A minibinder for a bacterial ACT domain-containing protein

A tryptophan in a loop, near a strand whose backbone was available for pairing, marked the binding site on this target, a bacterial ACT domain-containing protein. All structures and binding effects described here were computed, not measured.

Target sequence: MRDLQPTLGSDEFVFVQAENWDEQAVAACREHEGLTLVMPRSACPDGAFPCRRITLGTVTDLAETGVMAWVSARLAEAGIPCNPMAGFCHDHLFVPAEQAERALEVLRQSVAGTTSV

Starting 67-residue minibinder: SKYNPEVEILDEKGKDVLFHITYKGDTAYADFEDGEIVLFLASEGENQKDLGKIAEELYKEYLKEYN

Here is the predicted structure of the unmutated complex.
Amino acid sequence: MRDLQPTLGSDEFVFVQAENWDEQAVAACREHEGLTLVMPRSACPDGAFPCRRITLGTVTDLAETGVMAWVSARLAEAGIPCNPMAGFCHDHLFVPAEQAERALEVLRQSVAGTTSV
Amino acid sequence: SKYNPEVEILDEKGKDVLFHITYKGDTAYADFEDGEIVLFLASEGENQKDLGKIAEELYKEYLKEYN
């Protein structure tokens, strides 16, 4: 995990709560209350948390700890909200659309996987 | 199916199945439990709009063998 290789996608997304699956969703999570969907913003202009996606290039181990905590802490220190999702192969971060370029810069300036006391 | 994706079943038990889908270089995983999507995540790419449809088609076929 020395090189996160973050990339910023150009598409904008929103979070919505739905009863039914929508095939346009790029992510879904079933909760007790229903489905959380991450939808293209163009499909749901009034959805919550307008955002863009940063994808970490390093392949993830779903049982691994620490990477998402470290990433989230770096963004929090910069005042940038982050909604992480662990993919099977890569981790994904949904960050506010207006702060997405700055979020990418923050992650690129940081050294992942190296810790000094 | 008109898509012809590359599919790996990562886990299954009865009507519960976890697919890993590759289609034209884009990927997704889809977790279905007892007839419903529980978790889905598609990579960003040219084909991301199709990955949800592919997941639904795969599950419909899966359920045919179960029933």
């Amino acid at each position: 995990m020395r090189d996160l290789q973050p990339t910023l996608g150009s598409d904008e997304f929103v979070f919505v709560q739905a009863e039914n699956w929508d095939e346009q969703a790029v992510a879904a999570c079933r909760e007790h209350e229903g489905l959380t969907l991450v939808m293209p913003r163009s499909a749901c202009p009034d959805g919550a948390f307008p955002c863009r996606r940063i994808t970490l290039g390093t392949v993830t181990d779903l049982a691994e700890t620490g990477v998402m905590a470290w990433v989230s802490a770096r963004l929090a220190e910069a005042g940038i909200p982050c909604n992480p999702m662990a993919g099977f192969c890569h981790d994904h971060l949904f960050v506010p659309a207006e702060q997405a370029e700055r979020a990418l810069e923050v992650l690129r300036q940081s050294v992942a996987g190296t810790t000094s006391v | 199916s008109k898509y012809n994706p590359e599919v790996e079943i990562l886990d299954e038990k009865g009507k519960d199945v976890l697919f890993h889908i590759t289609y034209k270089g884009d990927t997704a995983y889809a977790d279905f439990e007892d007839g419903e999507i529980v978790l889905f995540l598609a990579s960003e790419g040219e084909n991301q709009k199709d990955l949800g449809k592919i997941a639904e088609e795969l599950y419909k076929e899966y359920l045919k063998e179960y029933n």

In the starting model, the binder's fourth strand paired with the target: binder Val38, Phe40 and Ala42 made backbone hydrogen bonds to target Arg30, Ala28 and Val26, respectively. Binder Ile37, Phe40 and Glu56 gathered around the tryptophan, target Trp21. Each variant introduced substitutions into the best binder so far, called the baseline, and was judged against it.

Ile37Leu/Gly52Asn was predicted to be strongly affinity-reducing. Binder Ile37 had rested against target Trp21 and Leu35, while Gly52, in the binder's helix, only grazed target Trp21 and Glu23. The variant could not be placed reliably on the target. Leucine may have fitted less well than the strand-favoring isoleucine, or asparagine may have needed more room than glycine left, but the effects could not be separated.

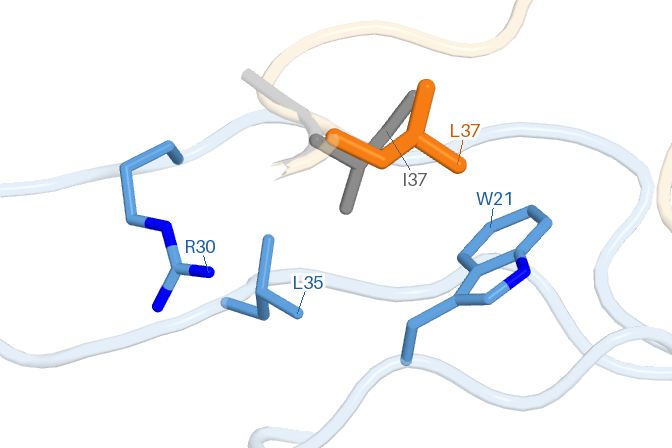
Ile37Leu is overlaid on the baseline pose, with the old side chain gray, the new one orange, and target Trp21, Arg30 and Leu35 blue. Each close-up shows one of several predicted models, with close polar atoms joined by dashes; the discussion ignores those that don't recur across predictions.

Applied to the baseline, Phe40Gln heavily disfavored modelled binding. The phenylalanine ring, in the middle of the pairing strand, had lain against target Trp21, Ala25, Val26 and Ala28. No dependable pose emerged with glutamine, whose polar amide was probably a poor partner for this nonpolar patch.

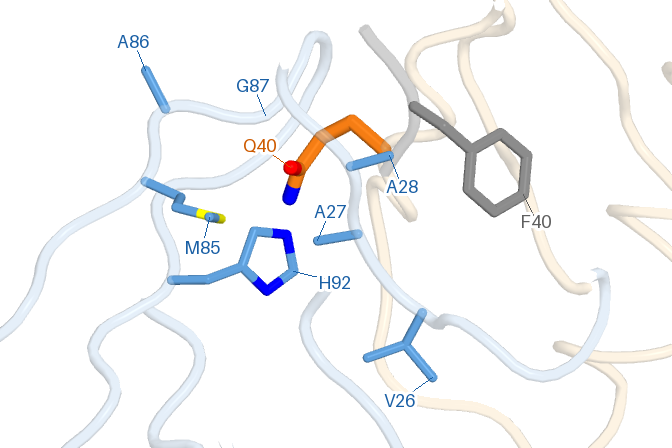
Phe40Gln is overlaid on the baseline pose near target Val26, Ala27 and Ala28.

Predicted binding under His20Arg was preserved. Neither side chain at this second-strand position touched the target steadily. Elsewhere, binder Leu18 replaced Leu10 against target Phe88, and binder Gln48 lost its hydrogen bond to target Asp11, with little net effect. The substitution was not kept.

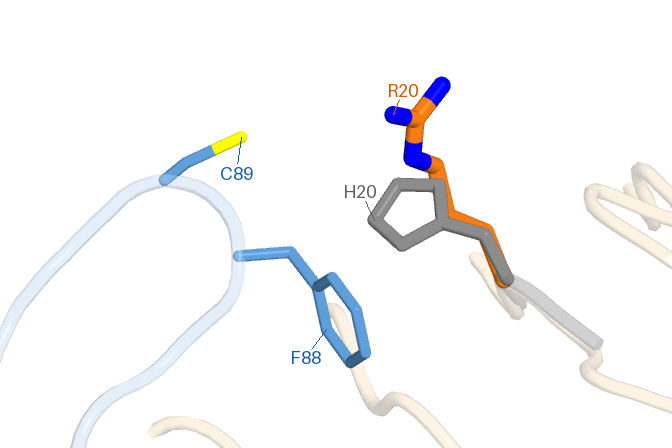
His20Arg is shown with target Phe88 and Cys89.

Leu41Tyr was computed to be affinity-neutral. On the pairing strand, leucine had touched only target His92. Tyrosine also reached target Ala27, Arg53, Met85, Gly87 and Phe94, and hydrogen-bonded to Arg53 and His92. Extra contacts need not bring a benefit, and here the cost of taking polar groups out of water may have offset them. Leucine stayed.

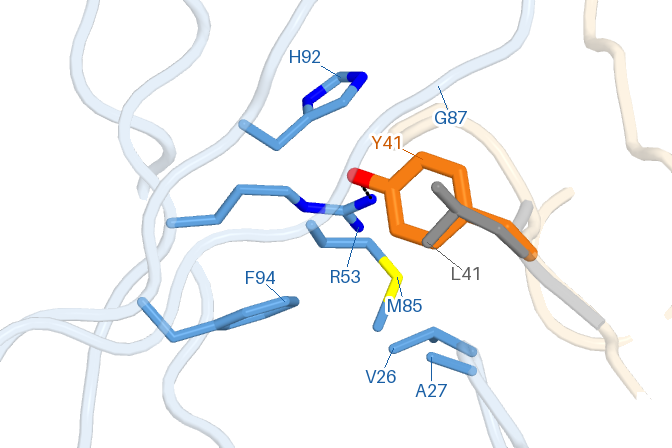
Leu41Tyr is shown among target Ala27, Arg53, Met85, His92 and Phe94.

Introducing Phe40Arg/Ala42Glu strongly disfavored predicted binding. Both original binder residues had pressed against target Val26 and contributed to backbone pairing, and the variant had no trustworthy placement. Two charged side chains plausibly suited this nonpolar surface badly, though neither could be blamed alone.

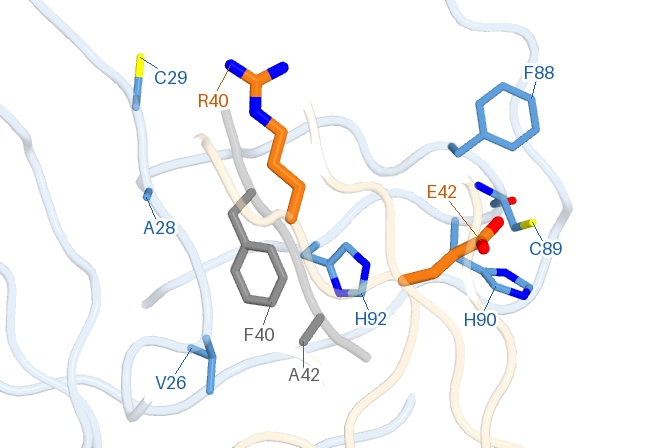
Phe40Arg/Ala42Glu is overlaid on the baseline pose near target Val26, Ala28 and His92.

Modelled binding under Leu41Trp/Ala42Leu was severely impaired. Binder Leu41 had met target His92, and the small Ala42 had sat against target Val26. With both enlarged, the complex became uncertain. The added bulk may have held the paired backbones apart.

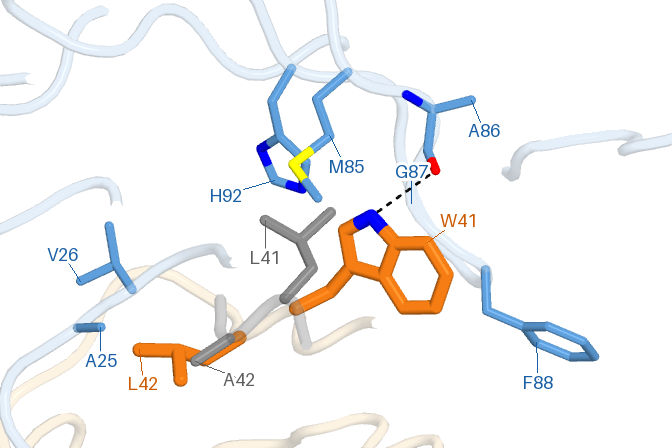
Leu41Trp/Ala42Leu is shown with target Val26, Met85 and His92.

The prediction for Val38Glu was a large loss of affinity. Valine had leaned on target Arg30 while pairing with its backbone. A glutamate beside an arginine might suggest a salt bridge, yet no reliable pose formed. Glutamate's weaker preference for strands may have mattered more than its charge.

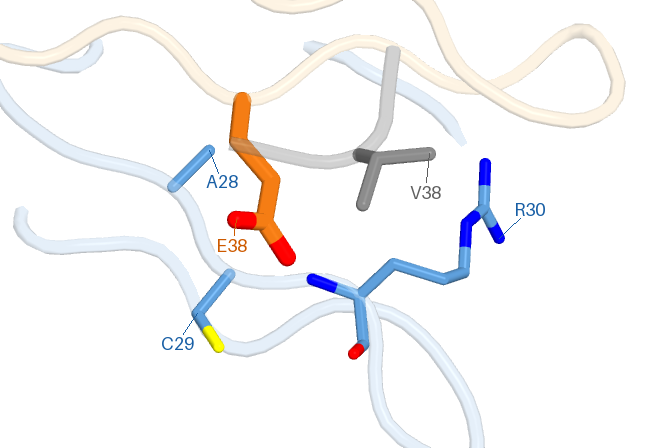
Val38Glu is overlaid on the baseline pose beside target Ala28, Cys29 and Arg30.

Applied to the baseline, Gln48Ile was binding-neutral in the model. This helix position lost its hydrogen bond to target Asp11 but still touched target Val26, and binder Phe32 gained contact with target Trp21. The hydrogen bond thus appeared dispensable or compensated. The baseline was unchanged.

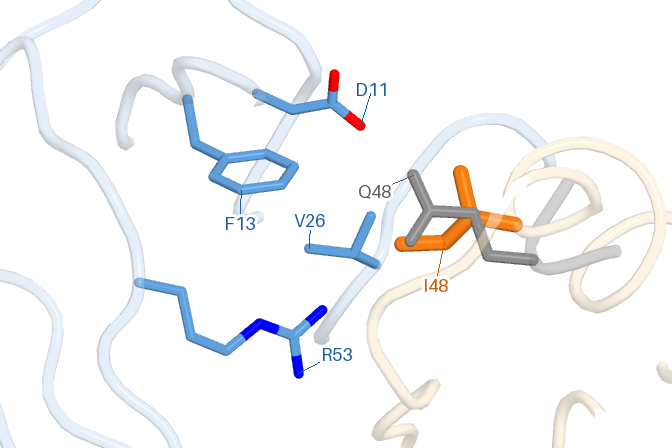
Gln48Ile is shown with target Asp11, Phe13, Val26 and Arg53.

Expected binding under Val38Ala was greatly impaired. Alanine removed the branches of the side chain that had rested on target Arg30, and the binder's position became unclear. Its backbone could in principle still pair, so valine probably contributed through packing or by keeping the strand extended.

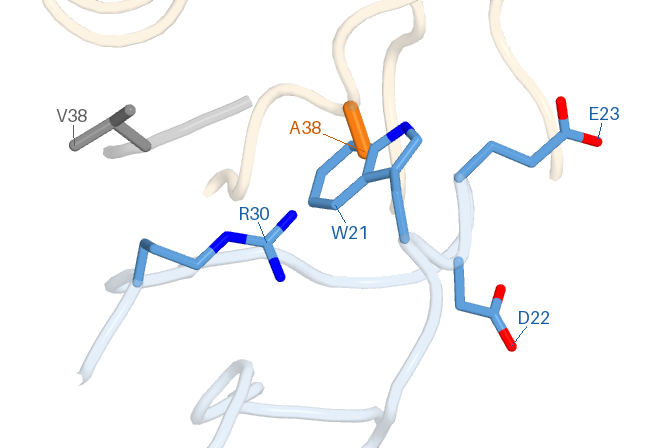
Val38Ala is overlaid on the baseline pose with target Trp21, Glu23 and Arg30.

Val38Trp was predicted to be sharply affinity-reducing. Tryptophan offered target Arg30 much more surface than valine had, but gave no credible complex. Nonpolar area alone was apparently insufficient here.

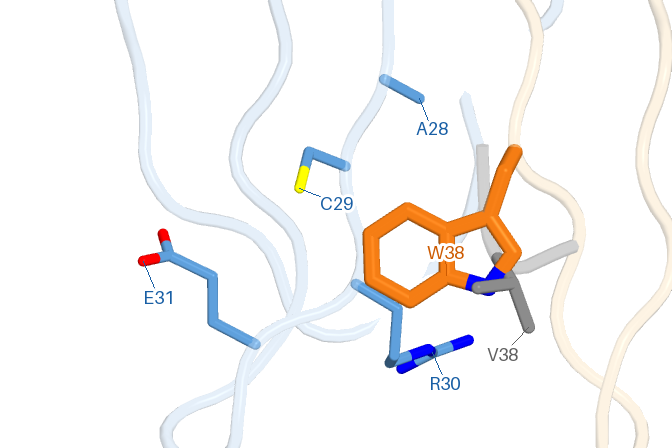
Val38Trp is overlaid on the baseline pose near target Cys29, Arg30 and Glu31.

Together, Leu10Ile/Leu41Ile left computed binding about the same. Position 10, on the binder's first strand, kept its contact with target Phe88, while position 41 added target Ala27 and Met85 to His92. Both sites seemed to accept a reshaped aliphatic side chain, but the pair was not carried forward.

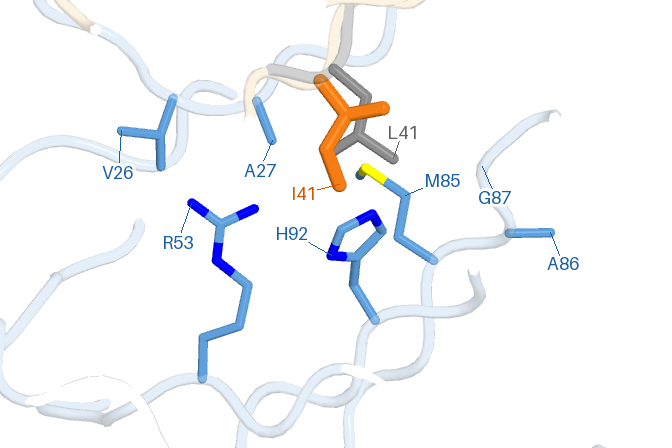
Leu41Ile is shown with target Ala27, Met85 and His92.

Predicted binding under Val38Tyr was badly impaired. Valine's contact with target Arg30 again gave way to an unresolved complex. Charged, small and aromatic replacements had now fared alike, suggesting a need for valine's compact shape, branched at the beta carbon as strands tend to prefer.

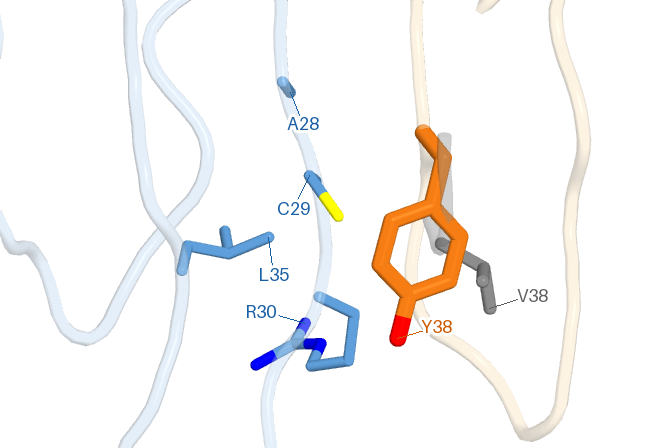
Val38Tyr is overlaid on the baseline pose near target Cys29, Arg30 and Leu35.

Tyr29Glu was computed to be affinity-enhancing and became the baseline. On the binder's third strand, tyrosine had hydrogen-bonded to the backbone of target Ala86 and touched target Gly87 and Phe88. Glutamate retained only the Phe88 contact. These losses did not explain the gain, although a slimmer, more flexible side chain may have sat more easily beside this loop.

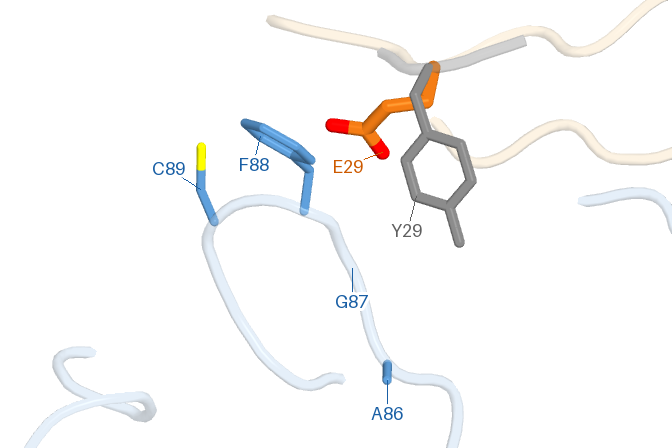
Tyr29Glu is shown with target Ala86, Gly87 and Phe88.

Applied to this new baseline, Phe40Met strongly disfavored predicted binding. Methionine is nonpolar, yet it yielded no convincing pose in place of the ring that had covered target Trp21, Ala25, Val26 and Ala28. Taken with the glutamine result, this suggested that the patch needed a flat, rigid aromatic group.

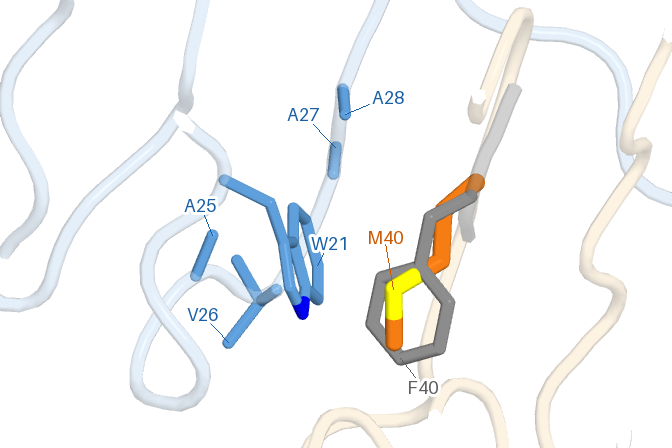
Phe40Met is shown with target Trp21, Ala25, Val26 and Ala28.

Modelled binding under Leu39Ala was improved, and the substitution joined Tyr29Glu in the baseline. Leucine, on the pairing strand, had pressed on target Cys29, whereas alanine merely brushed target Ala28. No new packing accounted for the benefit. A shorter side chain perhaps let the strands settle together with less crowding.

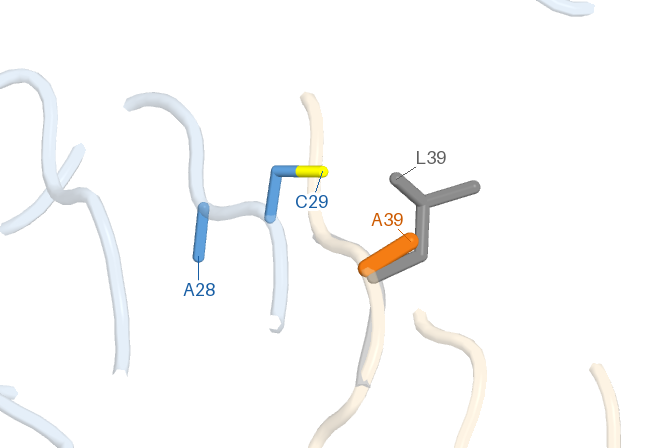
Leu39Ala is shown beside target Ala28 and Cys29.

Ala39Ser was predicted to be affinity-neutral. Like alanine, serine only skimmed target Ala28, and it added a glancing contact with target Cys29. Small size seemed to matter more than polarity here. Alanine was retained.

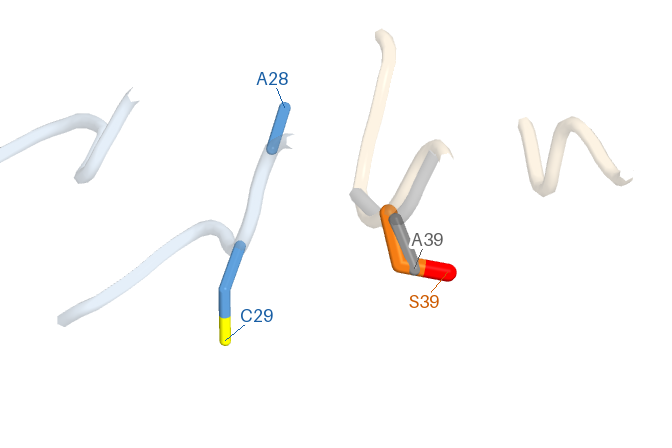
Ala39Ser is shown beside target Ala28 and Cys29.

Introducing Glu44Leu heavily disfavored computed binding. In the current baseline, this loop glutamate touched target Gly9, Asp11 and Phe13, hydrogen-bonded to the Asp11 backbone, and formed a salt bridge with target Arg53. The leucine variant could not be positioned with confidence. Losing those polar interactions probably outweighed any relief from the nearby negative charge of Asp11.

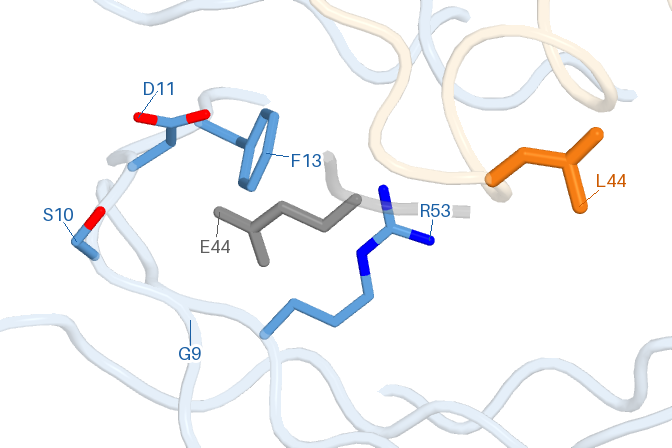
Glu44Leu is overlaid on the baseline pose near target Gly9, Asp11, Phe13 and Arg53.

Expected binding under Leu41Ile alone was preserved. Isoleucine touched target His92 as leucine had, while binder Ala42 lost its packing against target Val26. Position 41 again looked tolerant, and the baseline kept leucine.

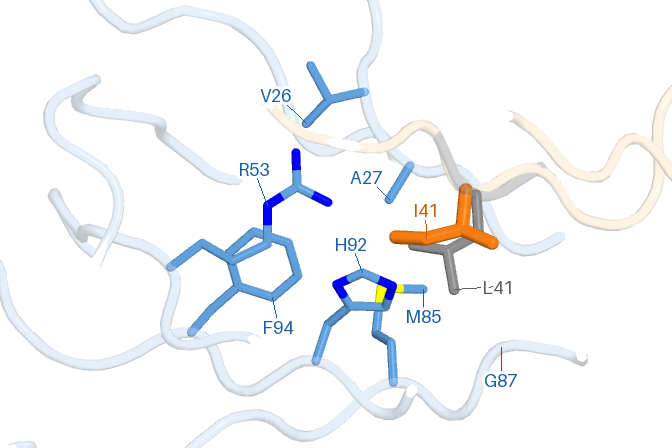
Leu41Ile is shown with target Val26, Met85 and His92.

Lys49Met/Glu56Thr was predicted to be affinity-enhancing and was carried forward. In the binder's helix, Lys49 had scarcely reached target Glu23, whereas methionine settled against target Pro40. Threonine at binder position 56 kept a hydrogen bond to target Trp21, gave up packing on it, and removed a negative charge near target Glu23. Binder Gln48 also regained its hydrogen bond to target Asp11. New packing, reduced repulsion or both could have helped, since neither substitution was tried alone.

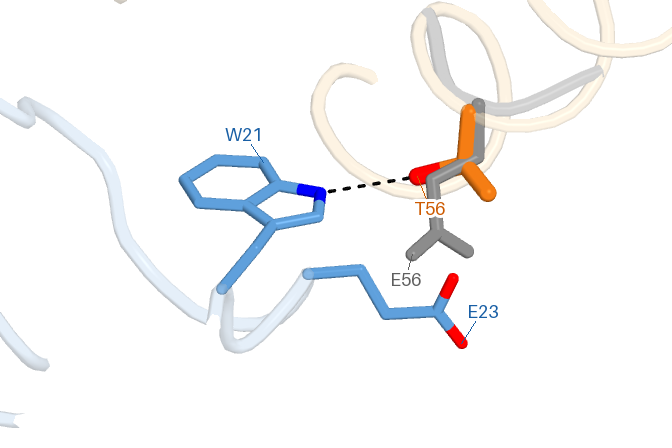
Glu56Thr is shown with target Trp21 and Glu23.

The best design overall carried Tyr29Glu/Leu39Ala/Lys49Met/Glu56Thr. It was predicted to bind far better than the start, with a confidently modelled interface in which binder Glu29 also hydrogen-bonded to the backbone of target Phe88.

Final sequence: SKYNPEVEILDEKGKDVLFHITYKGDTAEADFEDGEIVAFLASEGENQMDLGKIATELYKEYLKEYN

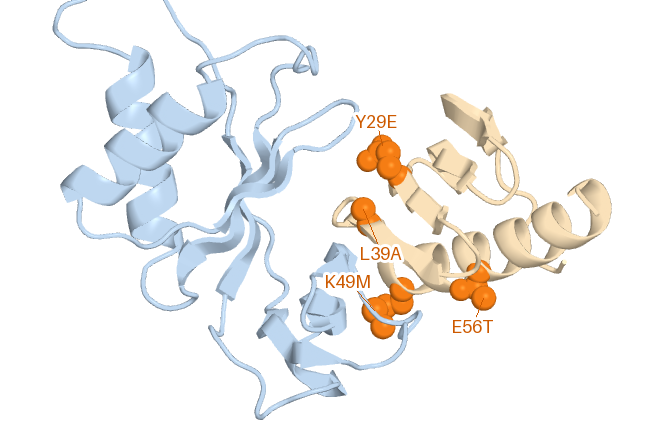
The final complex is shown with the target pale blue, the binder pale orange, and side chains that differ from the start as orange spheres.

The predictions favored a binder strand paired with target Val26, Ala28 and Arg30, carrying a compact, branched valine at position 38, a small residue at 39, and phenylalanine at 40 against target Trp21. Binder Ile37 and Ala42 looked worth keeping, although each was changed only alongside another residue. Binder position 41 accepted leucine, isoleucine or tyrosine, and positions 10, 20 and 48 tolerated the substitutions tried.

Around that strand, the models favored glutamate over tyrosine at binder position 29, glutamate at 44, and methionine at 49 together with threonine at 56. They argued against replacing the binder's Val38 or Phe40, making position 44 nonpolar, or enlarging 41 and 42 together. Fit along the paired strands appeared to count for more than the sheer amount of contact.